# Designing a minibinder against an Arthrobacter CARDB domain-containing protein

A binder at this site has to pair backbone to backbone with an exposed β-strand while its side chains meet a mixture of nonpolar, charged and loop residues. Polar groups that leave water need new partners, and nonpolar groups need a close fit. The target is a CARDB domain-containing protein from an unclassified Arthrobacter, possibly just one domain of it, and the binder is an 84-residue miniprotein. All structures and binding effects described here come from computation, not experiment.

Target sequence: MSGFLCSADKDGVWRGKASLTNVGAAANTYTVRFSVIRTGSQDVLGMKEESFTVAPGDSTDVAFASIYTSNASGLECVARVTAVPAAQSGSPAESPEGSPAESPDGS

Starting binder: NHYVSVDEVVRKLMKGEPYEFEMNGFKVKARIEEEGKTLKFKIVNIKTGDIEQLAYPLRGLSEREIEERVRRRVRYLLRFLESQ

Modelled complex:
């Protein structure tokens, strides 16, 4: 994760952006979350989240134009990026129909 | 027993050094990136290979405010990992 920015503008609108580059050898599924939290308590006041798969060597930009609106003091931003290898995140061999079902119906 | 000292982590981070440790099945690397003035944690779940990265902006803070925020984030992370 690079190019990280997260701050409130003069109108109190919290905006976030970052660039993600997959430097691994396999596709990864990334979930990016920007949260505005109350400093001492860690209470999440607002958040935005987006997921996407990035091929090896590829980059993508993430931007959230409005995470939360407040001019209050005592707020901060955190960016959270989770990455799961695409081969491991629910198996790429998983059927387009979703889970294989707990048991197939016999006729 | 592996103990992770909040004071030692903070001391290394404030010097610009990374700190690495393992707790409850997670590998953690913490660092402060000077260019963006950003506190970052990289957390790897050893069993699943899942990776999580956290980034906290530190720009615009005094050195004392940076240390306080870094200490608070390290304490929170350790408490979170202990509960896993």

In the starting model, binder strand 4 runs along target Ala79 to Ala83, while binder helix 2 faces target Glu76 and Gln42. Each round mutates the best design so far, called the parent, and is compared with it. Mutations are always in the binder.

## 1. R69Y

Predicted binding strength for the R69Y variant seems level with the parent. Arg69, in helix 2, lies against target Glu76 and forms a salt bridge with it. Tyrosine replaces that with a hydrogen bond, while binder Arg73 loses its bond to target Gln42. A neutral donor apparently suffices here, perhaps because two other binder arginines also reach Glu76. The parent is kept.

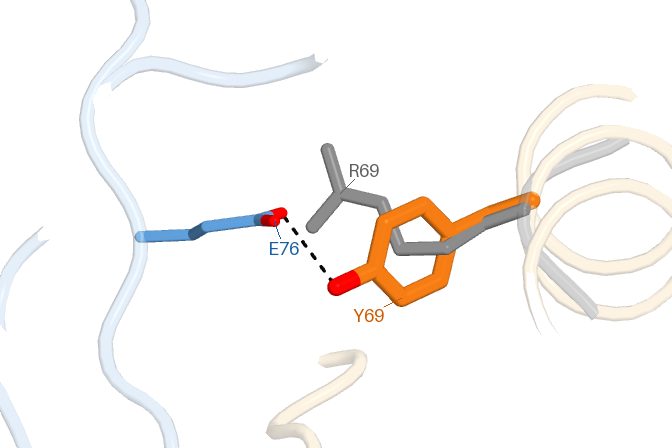
R69Y near target Glu76, with the old binder laid onto the new pose; the old side chain is gray, the new one orange and target residues blue. These views use one predicted model apiece and draw its polar contacts as dashes; the text follows the consensus of the predictions, so the two can differ.

## 2. R69K

The R69K substitution is predicted to be neutral with respect to affinity. Lysine preserves the salt bridge to target Glu76 but not arginine's packing against it, suggesting that this packing adds little. Arg69 stays.

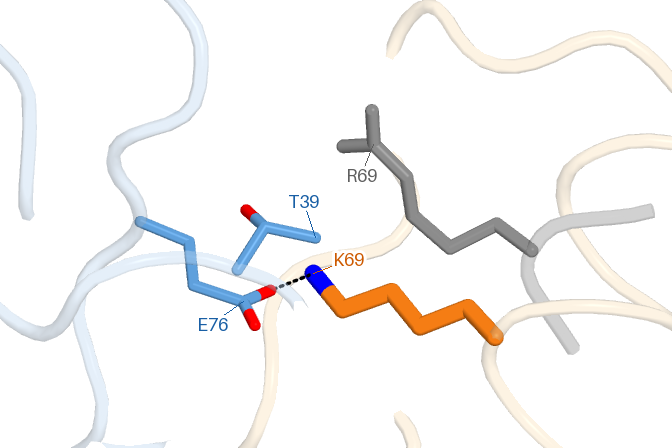
R69K with target Thr39 and Glu76.

## 3. T38Q + I51W + R72K

Our model suggests that T38Q + I51W + R72K hinders recognition of the target. In the parent, Thr38 in strand 3 touches target Phe4, Ile51 in strand 4 shares a backbone hydrogen bond with target Ala83, and Arg72 in helix 2 pairs with target Glu76. The variant cannot be placed reliably on the target, so its contacts are unknown. A bulky tryptophan could disturb the strand pairing, but no single mutation can be blamed. None is retained.

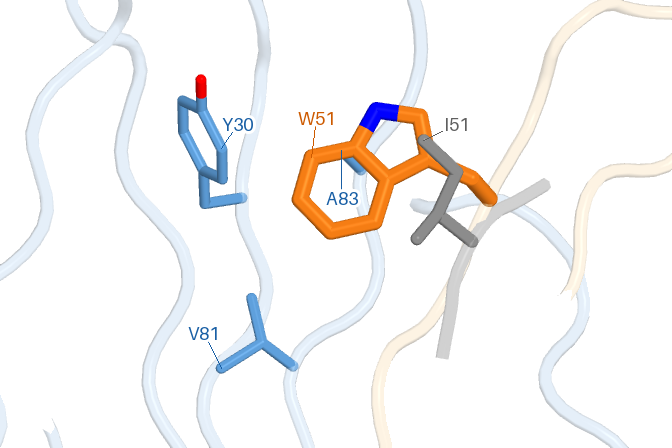
I51W with target Tyr30, Val81 and Ala83.

## 4. A55F

Binding for the A55F variant is predicted to be far stronger than for the parent. Ala55, in strand 4, makes a backbone hydrogen bond with target Ala79 and touches target Phe4. Phenylalanine keeps both interactions and also packs against target Met1, Ala79 and Val81. The ring probably buries a nonpolar patch, between the target's N-terminus and its paired strand, that a methyl group cannot cover. This variant becomes the parent.

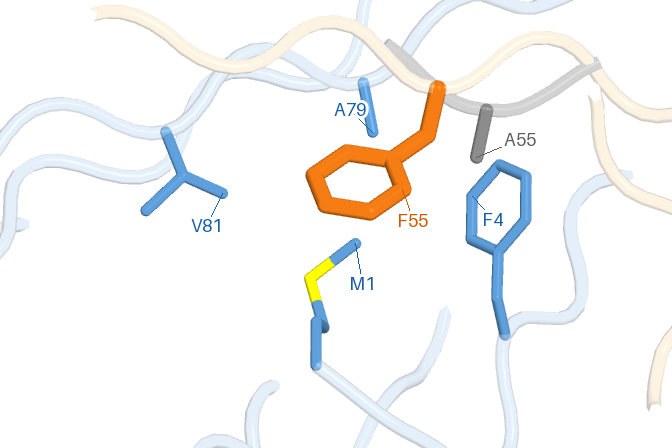
A55F with target Met1, Phe4, Ala79 and Val81.

## 5. I51L + F55A + R72Q

The I51L + F55A + R72Q combination reduces predicted affinity. Leu51 gains packing and a backbone hydrogen bond with target Ala83, which Ile51 only grazes in this parent. Gln72 gives up arginine's contact with target Thr39 and merely brushes target Gly40. Ala55 retains the backbone bond and Phe4 contact but loses the rest of the ring's packing. Given round 4, that loss is the likeliest cause, though the three effects are not separated. The parent stands.

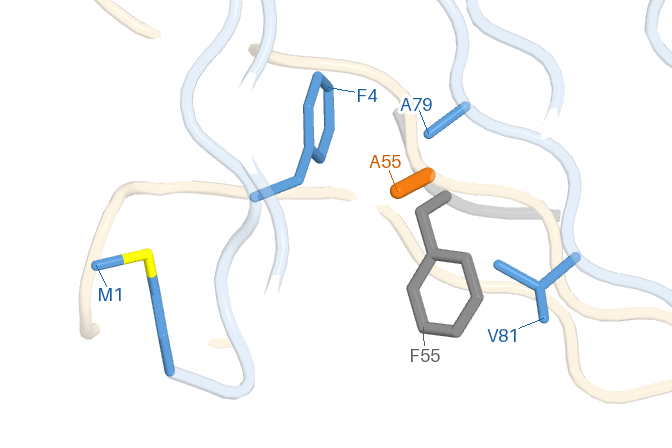
F55A with target Met1, Phe4, Ala79 and Val81.

## 6. Q53F + F55I + Y76N

Our model suggests that Q53F + F55I + Y76N severely hinders recognition. In strand 4, Phe53 keeps the backbone bond to target Val81 and adds packing there. Ile55 still touches target Met1, Phe4 and Ala79, but no longer Val81. In helix 2, Tyr76 rests on target Gln42 and Pro100, whereas asparagine meets target Asp105 and the Gly106 backbone.

Binder Leu54 and Leu77 also lose target Pro100, although binder Lys40 gains a bond to the target Met1 backbone. Removing either aromatic ring could account for the decline. The set is dropped.

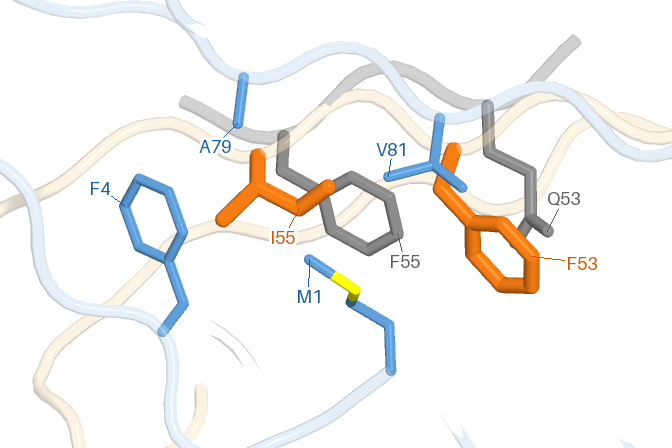
F55I and Q53F with target Met1, Phe4, Ala79 and Val81.

## 7. P57R

Computed binding strength for the P57R variant seems about equal to the parent's. Pro57, in strand 4, sits against target Phe4 and Cys77. Arginine keeps the Phe4 contact and hydrogen-bonds to its backbone but leaves Cys77, while binder Arg69 picks up target Thr39. The gains and the loss may roughly cancel. Pro57 stays.

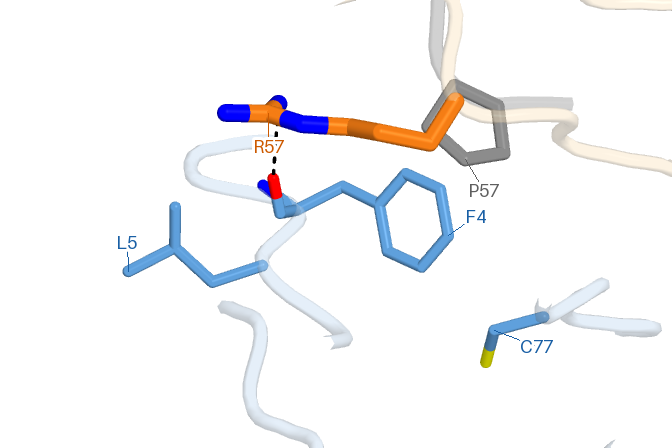
P57R with target Phe4, Leu5 and Cys77.

## 8. E52L

The E52L substitution is expected to reduce affinity. Glu52, in strand 4, lies across target Arg80 and Thr82, forming a salt bridge with Arg80 and a hydrogen bond with target Ser99. Leucine preserves the packing but can make neither polar interaction, and binder Leu54 loses target Ala101. The carboxylate therefore seems to supply something that nonpolar bulk cannot. Glu52 is kept.

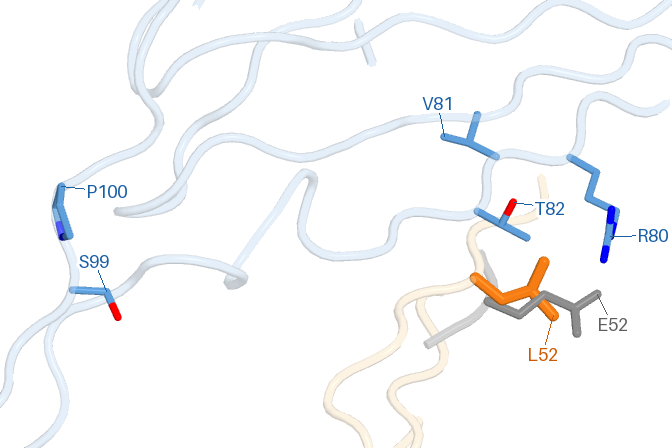
E52L with target Arg80, Val81, Thr82, Ser99 and Pro100.

## 9. F55V + R73Q + Y76F

Our model suggests that F55V + R73Q + Y76F greatly weakens recognition. No dependable bound arrangement emerges. Valine is much smaller than the ring covering the target's nonpolar patch. Glutamine removes the charge from helix 2's Arg73, which pairs with target Glu76 and hydrogen-bonds to target Gln42 and the Thr39 backbone. Phenylalanine strips the hydroxyl from Tyr76. Earlier rounds make position 55 the main suspect, without proving it responsible. The parent is unchanged.

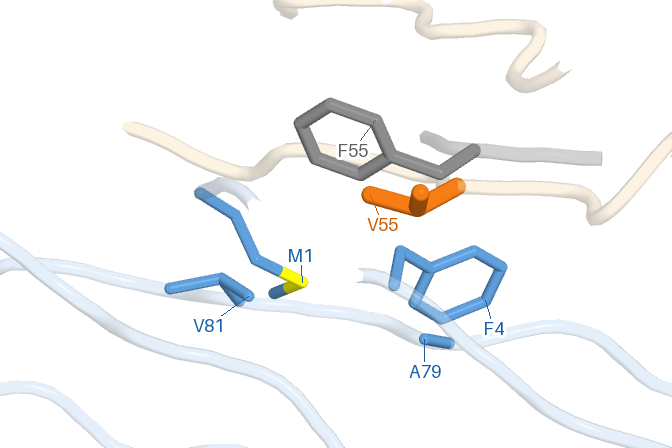
F55V with target Met1, Phe4, Ala79 and Val81.

## 10. F80W

Predicted binding strength for the F80W variant is far higher than for the parent. Phe80, in helix 2, lies against the target loop at Gly98, Ser99 and Pro100. Tryptophan offers a broader ring and a hydrogen-bond donor, yet it holds no consistent target contact in this model. The contacts do not explain the gain. F80W is carried forward.

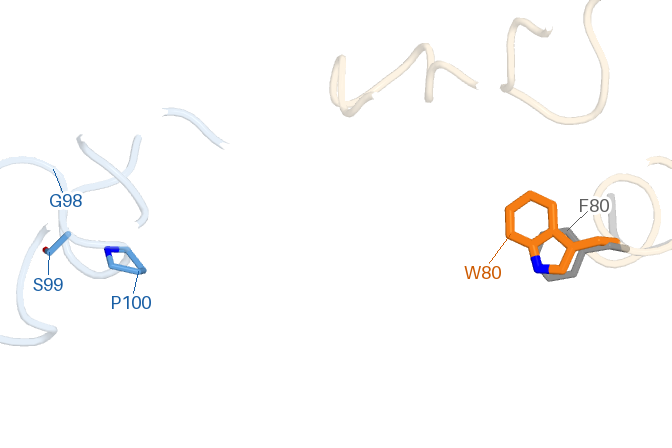
F80W with target Gly98, Ser99 and Pro100.

## 11. L54M

The L54M substitution sharply reduces predicted affinity. Leu54, in strand 4, packs against target Arg80, while methionine touches target Pro100 instead. Binder Arg72 and Arg73 both lose their contacts with target Thr39. Branched leucine may support the fit of strand and helix together better than the longer, more flexible methionine. Leu54 remains.

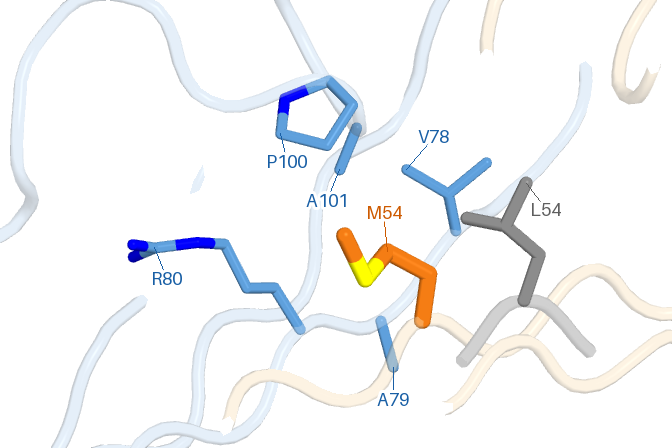
L54M with target Val78, Ala79, Arg80, Pro100 and Ala101.

## 12. Y56F

Our model suggests that Y56F enhances recognition of the target. Tyr56, in strand 4, rests on target Val78, and phenylalanine touches target Ala101 as well. Binder Arg72 gains a salt bridge to target Glu76, and binder Trp80 now hydrogen-bonds to the target Gly98 backbone, though binder Arg73 loses its bond to target Thr39. A ring without a hydroxyl plausibly settles more easily among these nonpolar neighbors. This variant is the new parent.

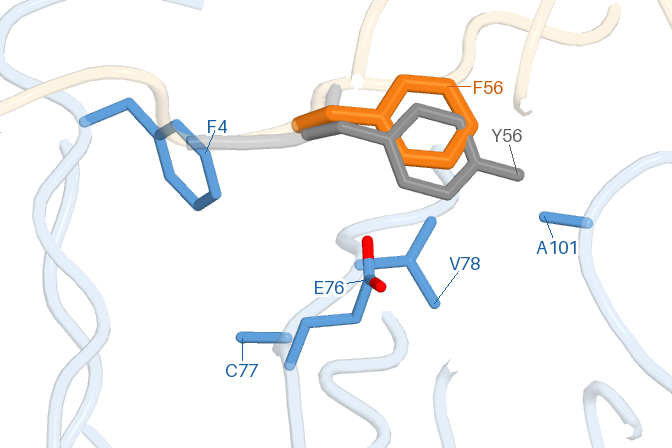
Y56F with target Phe4, Glu76, Cys77, Val78 and Ala101.

## 13. Q53E

Modelled binding strength for the Q53E variant seems level with the parent. Both residues hydrogen-bond to target Val81 through the backbone of strand 4, which probably explains why the added charge matters little. The mutation is not adopted here.

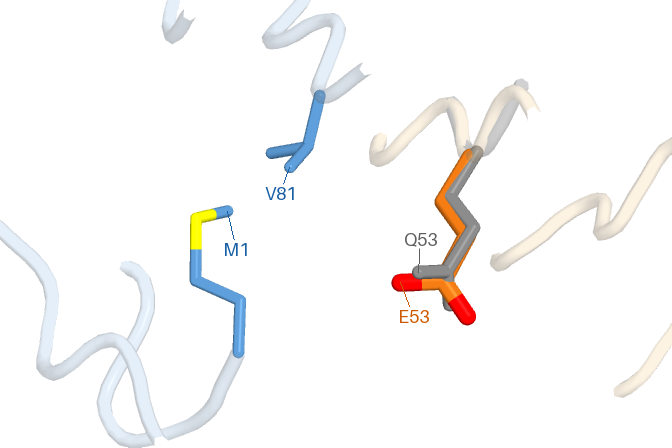
Q53E with target Met1 and Val81.

## 14. H2N + Q53E + R73Q

The H2N + Q53E + R73Q combination is predicted to enhance affinity. Position 2, in a loop, has no lasting target contact as either residue, and Glu53 keeps the backbone bond to target Val81. Gln73 preserves the hydrogen bond to target Gln42 and swaps the salt bridge with target Glu76 for a hydrogen bond. Binder Tyr76 gains a bond to the target Ser103 backbone, while binder Leu54 loses target Ala101 and binder Trp80 loses target Gly98.

Since Q53E alone is neutral, R73Q is a plausible contributor, perhaps by easing the crowding of positive charge around Glu76. Its effect is not isolated, however. All three mutations enter the parent.

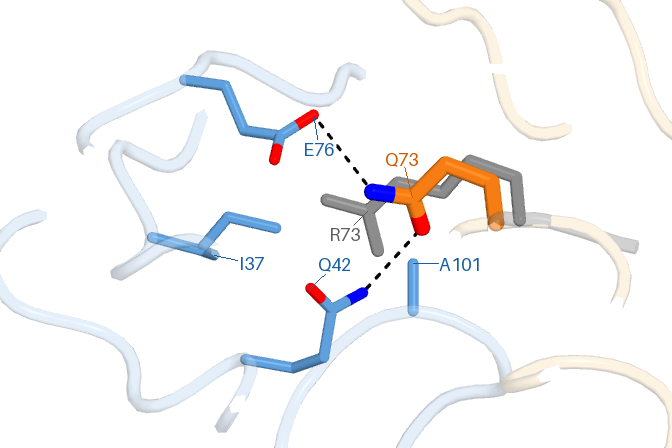
R73Q with target Ile37, Gln42, Glu76 and Ala101.

## 15. R59F

Our model suggests that R59F strongly hinders recognition. Arg59, in the loop after strand 4, touches target Leu5, and so does phenylalanine, so the contacts leave the decline unexplained. This loop may be better served by a flexible, charged side chain. Arg59 is kept.

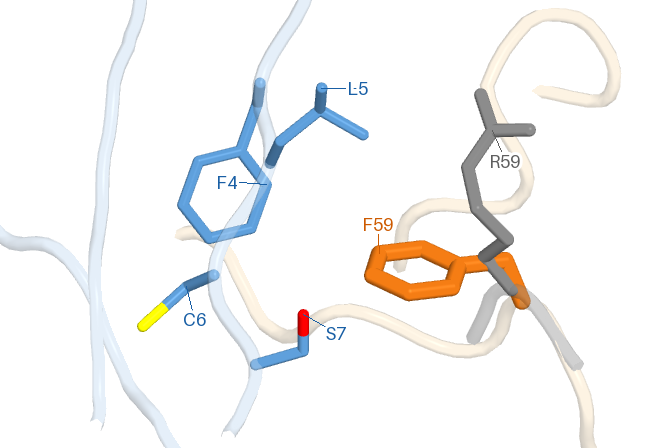
R59F with target Phe4, Leu5, Cys6 and Ser7.

## 16. F55G

Predicted binding strength for the F55G variant seems far lower than for the parent, and its placement on the target is uncertain. Glycine removes the whole side chain that covers target Met1, Phe4, Ala79 and Val81. Its flexibility may also loosen strand 4. The parent is retained.

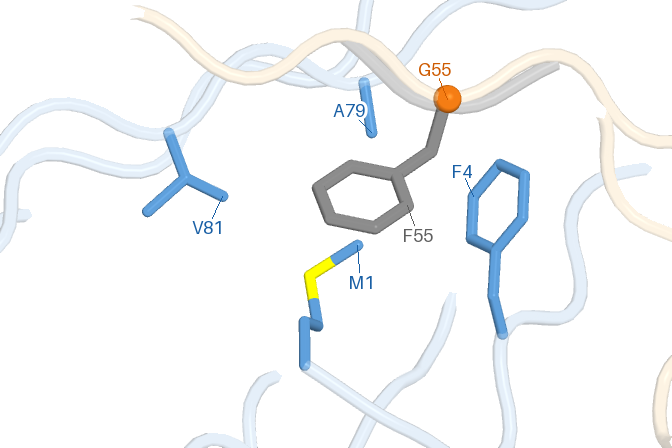
F55G with target Met1, Phe4, Ala79 and Val81, with the variant laid onto the earlier design's pose.

## 17. F55A

The F55A substitution greatly reduces computed affinity. Alanine keeps the backbone bond to target Ala79 but packs only against target Phe4. Binder Lys40 and Glu53 gain bonds to the target Met1 backbone, while binder Glu52, Arg59 and Tyr76 lose contact with target Pro100, Leu5 and Ala101, respectively. This single mutation mirrors round 4 and supports the idea that strand pairing cannot make up for the ring's packing. Phe55 stays.

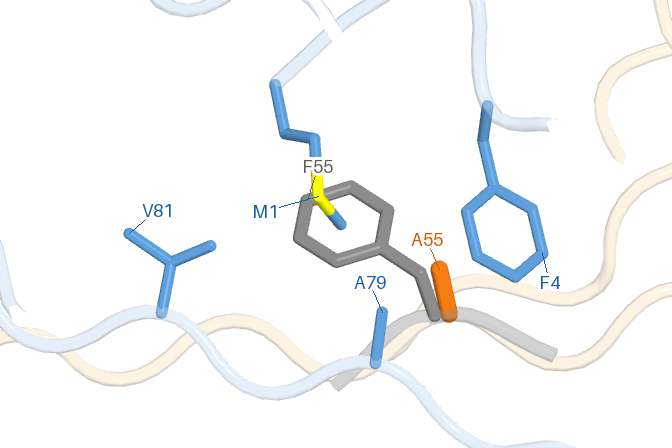
F55A with target Met1, Phe4, Ala79 and Val81.

## What the target wants from a binder

The best design comes from round 14 and carries H2N + Q53E + A55F + Y56F + R73Q + F80W. It is predicted to bind far better than the starting binder, with a confidently modelled interface.

Final binder: NNYVSVDEVVRKLMKGEPYEFEMNGFKVKARIEEEGKTLKFKIVNIKTGDIEELFFPLRGLSEREIEERVRRQVRYLLRWLESQ

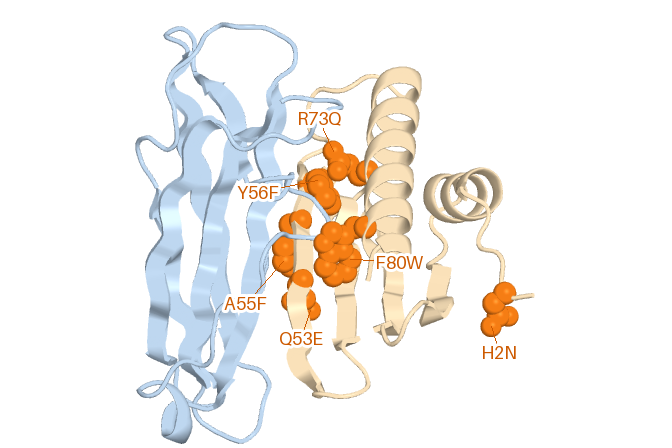
The final complex, with the target pale blue, the binder pale orange and side chains that differ from the start shown as orange spheres.

The predictions favor a binder strand paired with target Ala79 and Val81, with phenylalanine at position 55 covering those residues and target Met1 and Phe4. Along that strand, they favor Glu52 opposite target Arg80, Leu54 against target Arg80 and Pro100, and Phe56 against target Val78 and Ala101.

On helix 2, they favor tryptophan at position 80, which touches target Ser99 and Pro100 in the final model. Binder Tyr76 lies along the same loop but is never mutated alone. Target Glu76 is met by binder Arg69, Arg72 and Gln73, and not all its partners appear to need a charge. Positions 53, 57 and 69 tolerate the single substitutions tried.

The predictions argue against shrinking Phe55, replacing the acid at position 52 with leucine, and placing methionine at 54 or phenylalanine at 59.